A minibinder against an NADPH-dependent FMN reductase-like domain-containing protein

The binder covers a mostly hydrophobic patch with a polar rim on its target, an NADPH-dependent FMN reductase-like domain-containing protein. A loop and the helix that follows it present aliphatic and aromatic side chains, with charged residues close by.

The target sequence is MNAVRILGLCGSLRRGSYNRRLLDVAARELPESAVFEVFDRLGGIPPYSEDIPAPAAVTALREAIRDADGMLIATPEYNASLPGQLKNALDWASRPFPDNALRDKPVVVVGASTGLFGAVWAQAELRKVLTTIGAQVVDAELPVGQAHGAFTSDGRLGDDRLRSELAGLIDRLACLSDHRVVEQCG

The starting binder, with 70 residues, is MTLAELREELAYKRQLLGEGEDFFAYFVDATAGNAGDPTVRRLRRIMQRALRELRRQIRELERQVAEAAA

In silico complex, binder last:
């Protein structure tokens, strides 16, 4: 019996970012039997180039994705889009085409911003990117706006609706990531 | 929250609302030719919900300020 392994990616490189807090809040909704790990070496990945061999950080990223049963990605929004460093990491992970580590991987995208709309455009664009790469992207968003006031002191989302929506998304991610029950996921 | 803190929070949220309403109007105009596109409709609905929630928060803060100032 293998535990379901969920890999977290945070689009913000800063420690203590709202999107890292969102990842941590979301991970608490996973079943206790699940294993959650965040890949934290995105900052060391150079610009994608076919002219260089994959650096160690890229090899580690591809292996972490390949070994994961599903993924949870929290993205901020820069200029109505996902961060360049996150996109760059995905460009590396999208190779080799079409048989890359992301192919058929269940992914949930969430996002937080200090603005009103909770990184909704970045989330939509990230879902498009992931779908194009071949991932099994859950067609939903979790836009956490006004992020500076969105989290309780005990590490939960303060808004009951967002908390319920997050729990539902994480339940679906866990279900899609469990190879024994994937046919029964709604 | 103190009266000063309530006033500061209210001013912040009012500014956020103005910025959100301006961007929503821009988004509606910019996507007018694609109003039937499911992605555009979905994004508009998410933005409208966020604006409605913020207006409700502002009304609650206004009541709190009025009570604290009395």

Binder helix 1 runs past target H148 and Q146, over the loop carrying L116 and F117, and on to W121. Helix 2 crosses the same loop and reaches target V120, D139 and E141. All structures and binding effects here are computed estimates that await confirmation by experiment. Each variant is compared with the parent sequence, the best design up to that point.

Predicted binding to the target, given G20S in helix 1, rises. The glycine only grazes target L116 and F117, whereas serine rests against both. A small side chain probably fills a gap here, and serine also suits a helix somewhat better than glycine does. G20S joins the parent sequence.

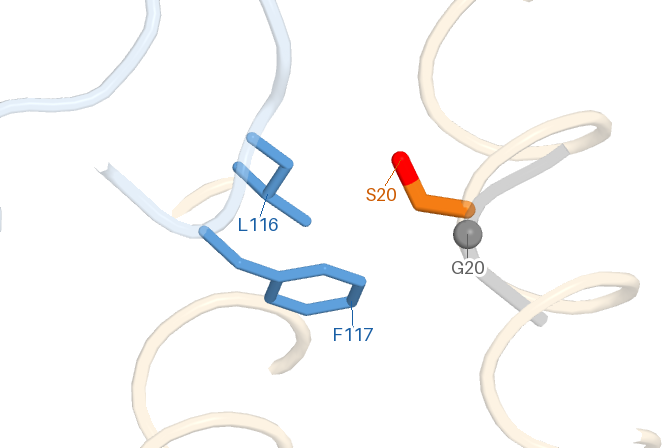
G20S beside target L116 and F117, with the old residue in gray, the new one in orange and the target's residues in blue. Throughout, dashed lines are the polar contacts of just the one model drawn; the text goes by what most predictions agree on, which may be fewer bonds.

The computed binding call for R49K, in helix 2, is a gain. Lysine, like arginine, sits near the positive charge of target R161, so the local contacts do not explain the result. Elsewhere, binder Y26 now meets target W121 and binder L43 meets target A124, which suggests better seating on the target helix. R49K is carried forward.

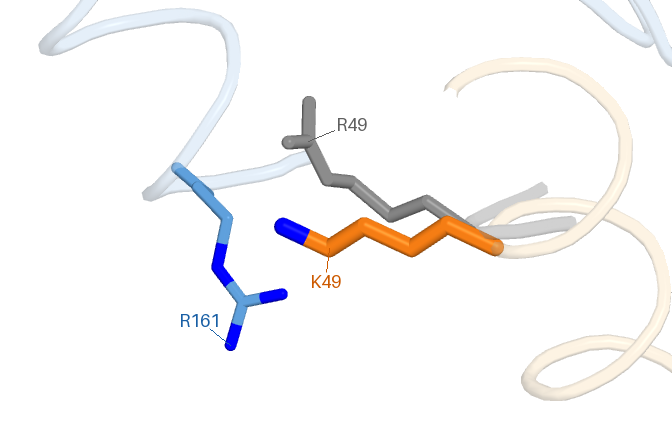
R49K near target R161.

With F24W in helix 1, predicted affinity falls. Phenylalanine brushes target F117, but tryptophan finds no lasting contact, and binder F23 and Y26 both come away from target W121. The larger ring may disturb the neighbouring aromatics. The parent sequence keeps F24.

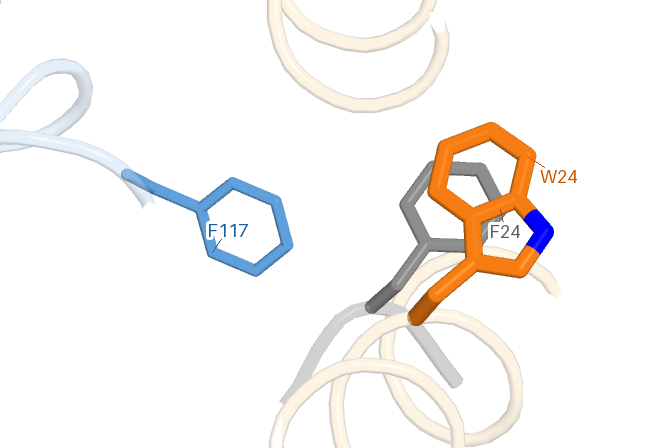
F24W near target F117.

The modelled interface after R42A, in helix 2, is plausibly far less stable. Arginine forms salt bridges with target D139 and E141, which alanine cannot replace, and binder Y26 also loses target W121. Pairing with these acids appears to outweigh any repulsion from nearby target R127. R42 stays.

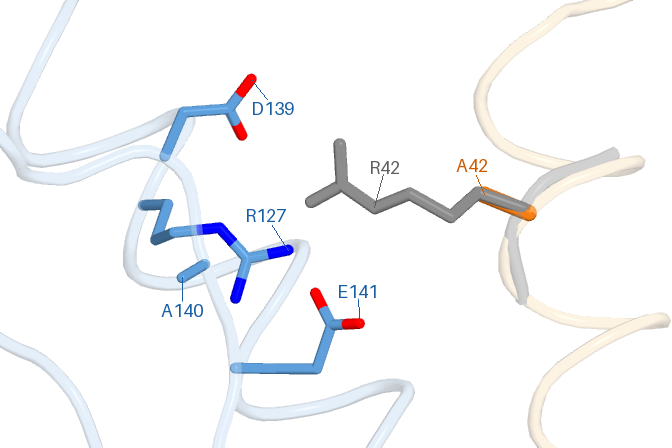
R42A with target R127, D139, A140 and E141.

Expected binding, given L16I in helix 1, drops sharply. Leucine lies against target G115, L116 and Q146, while isoleucine only skims L116. Farther off, binder Y26 and L43 lose target W121 and A124, respectively. The two side chains are the same size, so shape is the likely cause: isoleucine branches nearer the backbone and puts less bulk at its tip. L16 is retained.

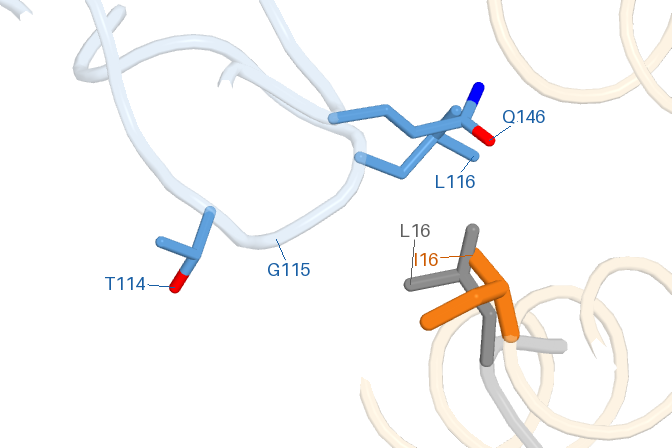
L16I with target T114, G115, L116 and Q146.

The binding prediction for L51F, in helix 2, is a large loss. Both side chains contact target L116 and F117, but the ring may be too bulky to fit without shifting the binder. Consistent with a shift, binder Y26 leaves target W121, binder E53 approaches the like charge of target D159, and binder K49 gains a salt bridge with target E165. The change is dropped.

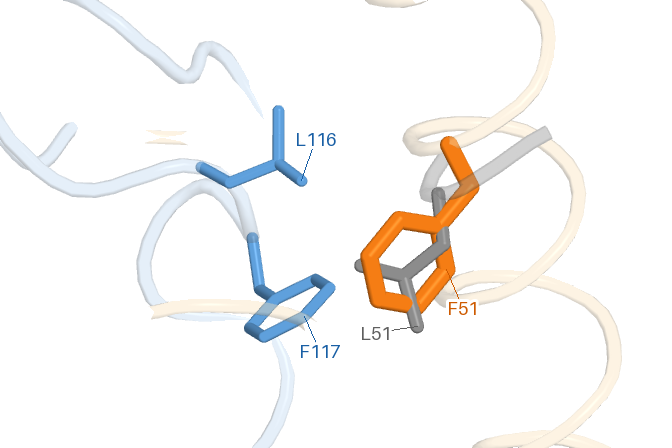
L51F beside target L116 and F117.

When I46Y modifies helix 2, computed affinity rises. Isoleucine contacts target V120 and E141. Tyrosine keeps V120, gives up E141 and reaches F117 and P143, although binder L43 slips off target A124. The longer aromatic side chain seems to span more of the nonpolar surface. I46Y joins G20S and R49K in the parent sequence.

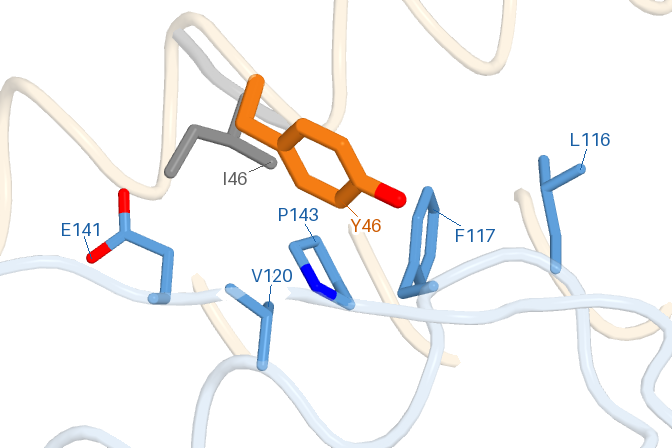
I46Y among target L116, F117, V120, E141 and P143.

After L51P, the predicted interface is plausibly less stable. Proline still touches target L116 and F117, but binder A50 loses the former and binder F24 the latter. Proline lacks the backbone amide hydrogen used in helical hydrogen bonding, so it probably distorts helix 2. L51 stays.

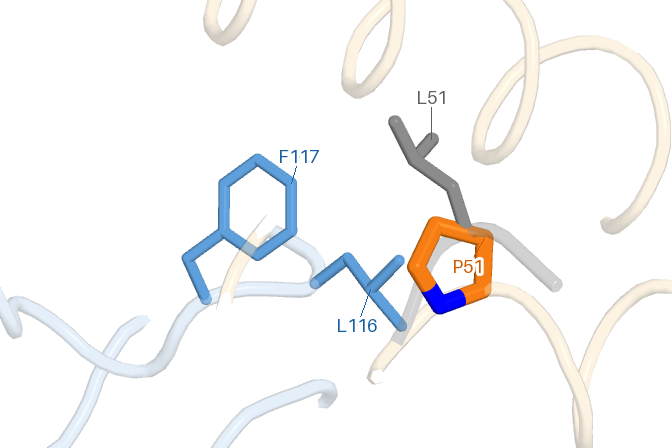
L51P beside target L116 and F117.

Modelled binding, given L43F in helix 2, drops steeply. Phenylalanine keeps leucine's contacts with target V120 and W121 and adds A124, and helix 2 gains contacts elsewhere too. Helix 1, however, loses the hydrogen bond from Y12 to target H148, along with the packing of F24 against target F117 and Y26 against target W121. The ring may act as a wedge, favoring one helix at the other's expense. The parent sequence keeps L43.

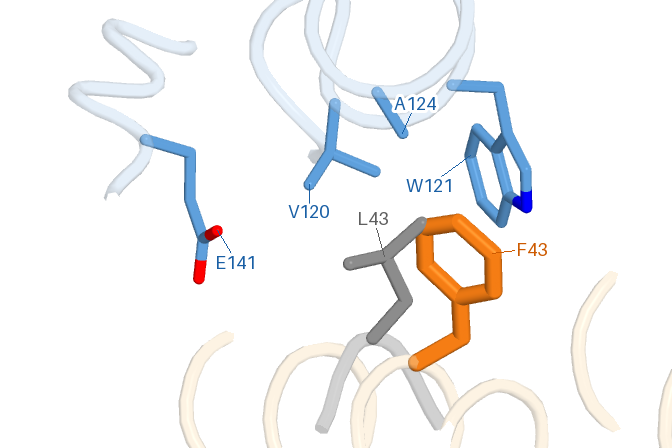
L43F with target V120, W121, A124 and E141.

The computed call for A50V, in helix 2, is essentially no change in binding. Valine sits against target L116 and F117 just as alanine does. There seems to be room for a little more bulk, but it reaches no new partner, and A50 remains.

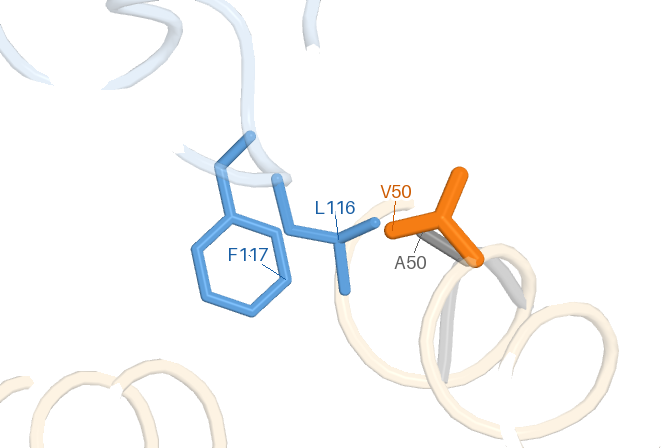
A50V beside target L116 and F117.

With Y12S in helix 1, expected affinity holds about steady. Tyrosine lies against target H148 and hydrogen-bonds to it, while serine makes no persistent contact with the target. This rim interaction apparently contributes little overall, however convincing it looks. With nothing gained, the parent sequence keeps Y12.

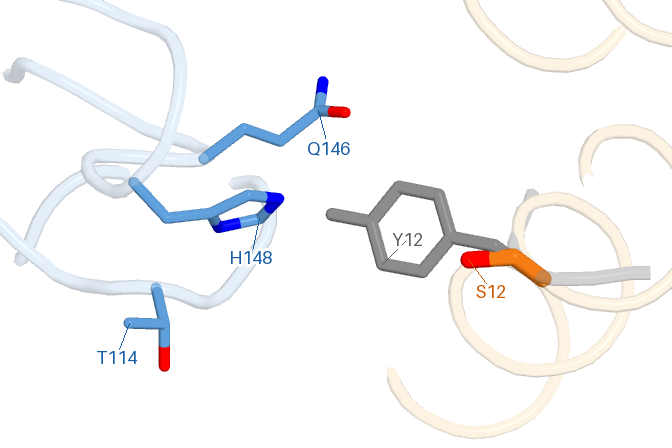
Y12S with target T114, Q146 and H148.

The modelled interface after L51V is plausibly as stable as before. Valine holds on to target F117 but no longer reaches L116. Taken with phenylalanine and proline, this suggests that the position tolerates a smaller aliphatic residue better than extra bulk or a strained backbone. L51 is retained.

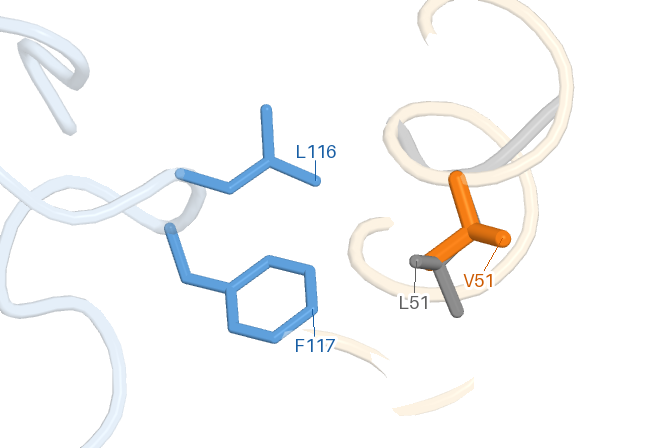
L51V beside target L116 and F117.

Predicted binding, given R42Y, drops. Tyrosine touches target E141 and hydrogen-bonds to it, but the salt bridges to D139 and E141 are gone. Binder F24 and A30 also lose target F117 and W121, respectively. As with alanine, the missing positive charge is the likely cost, and R42 stays.

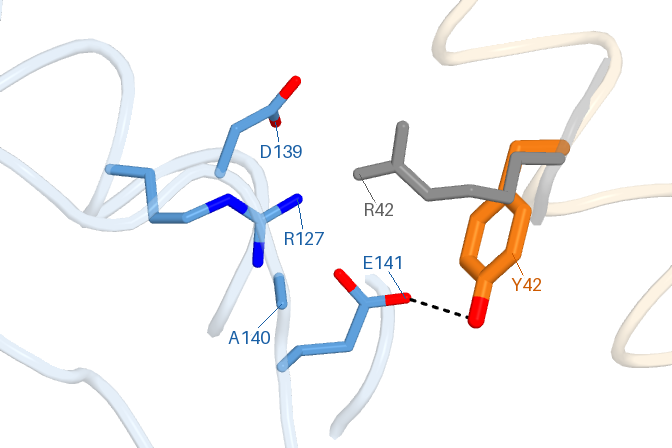
R42Y with target R127, D139, A140 and E141.

The binding call for S20Y is a large predicted loss. Tyrosine adds target G115 to serine's contacts with L116 and F117, but binder L16 loses its hold on target G115 and L116, and binder F24 leaves target F117. New contacts along helix 2 do not compensate. A space that suits serine seems too tight for a ring, which displaces the nearby leucine. S20 remains.

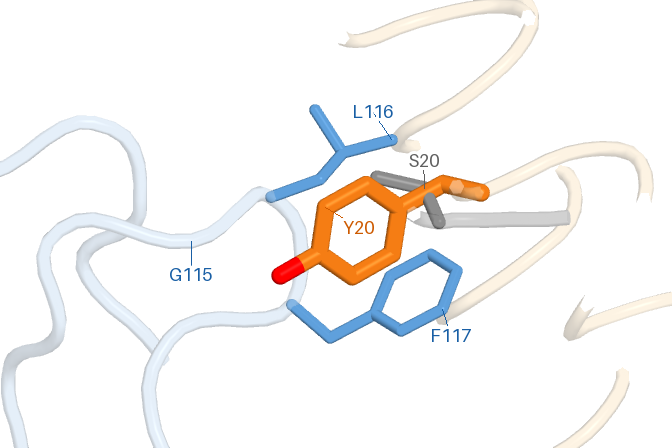
S20Y with target G115, L116 and F117.

When the binder takes L43I, its computed affinity is about unchanged. Isoleucine keeps target V120 and lets go of W121 at little apparent cost. Unlike position 16, this site accepts either branching pattern, so the trouble with phenylalanine is more likely its size. The change is not carried forward.

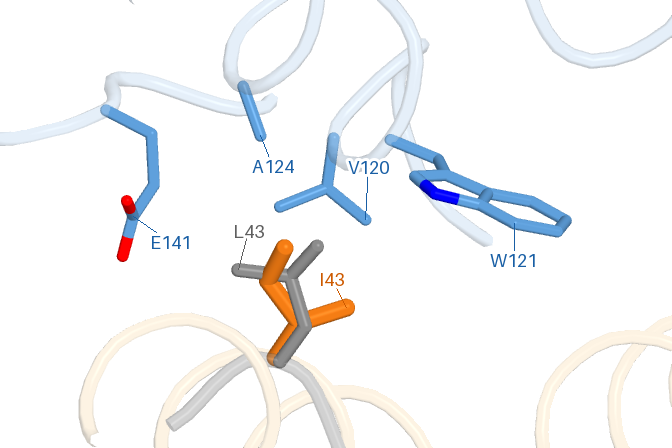
L43I with target V120, W121, A124 and E141.

The interface after A50W is predicted to be less stable. Tryptophan contacts the same target residues as alanine, L116 and F117, so the contacts alone give no explanation. Since valine is tolerated, the large indole may simply exceed the available room. A50 stays.

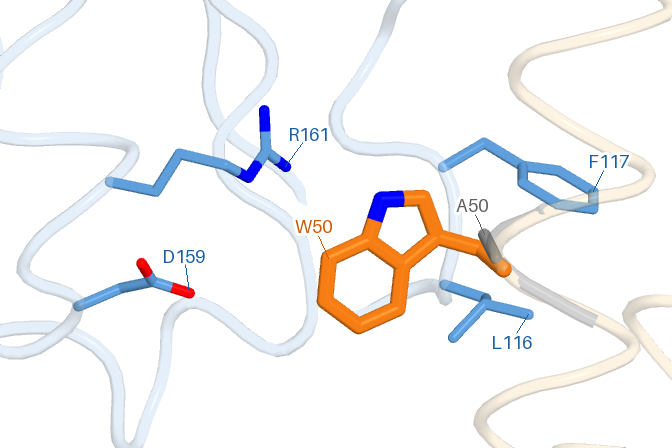
A50W with target L116, F117, D159 and R161.

Modelled binding, given F23Y in helix 1, stays roughly level. The ring still rests on target F117 and W121, and now also touches and hydrogen-bonds to target E77, while binder F24 loses target F117. The new bond may only repay the cost of taking water away from the polar groups. The parent sequence keeps F23.

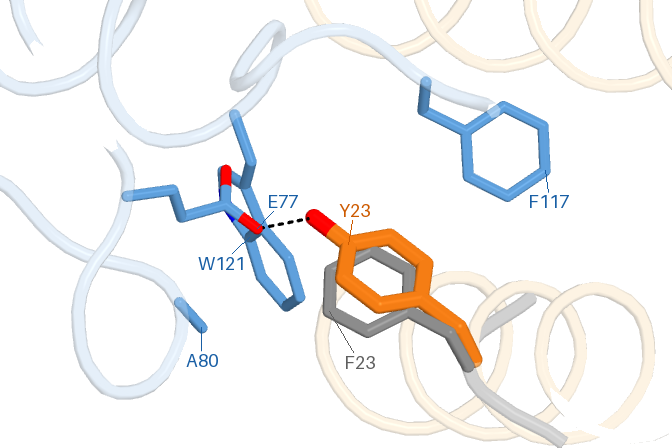
F23Y among target E77, A80, F117 and W121.

The best design carries G20S, R49K and I46Y. It is predicted to bind far better than the starting binder, and its interface is modelled with confidence.

Its sequence is MTLAELREELAYKRQLLGESEDFFAYFVDATAGNAGDPTVRRLRRYMQKALRELRRQIRELERQVAEAAA

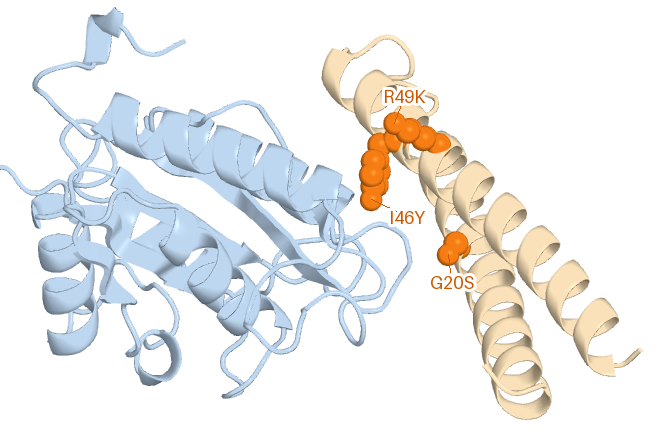
The whole final complex, with the target in pale blue, the binder in pale orange and the side chains that differ from the start as orange spheres.

The predictions favor a binder that fits closely around target L116, F117, V120 and W121. On binder helix 1, that means leucine at 16, a small residue such as serine at 20, and aromatics at 23, 24, 26 and 27 around target F117 and W121. Binder Y26 loses its contact in several variants predicted to bind worse, though it is never itself changed. On helix 2, they favor arginine at 42 facing target D139 and E141, tyrosine at 46, lysine over arginine at 49, moderate aliphatic side chains at 43 and 51, and a small one at 50. Hydrogen bonds from binder positions 12 and 23 to the rim appear optional.

What the predictions advise against is removing the charge at 42, isoleucine at 16, proline at 51, tryptophan at 24, and large rings at 20, 43, 50 or 51. Added bulk seems to help where it reaches new surface while leaving both helices seated on the target.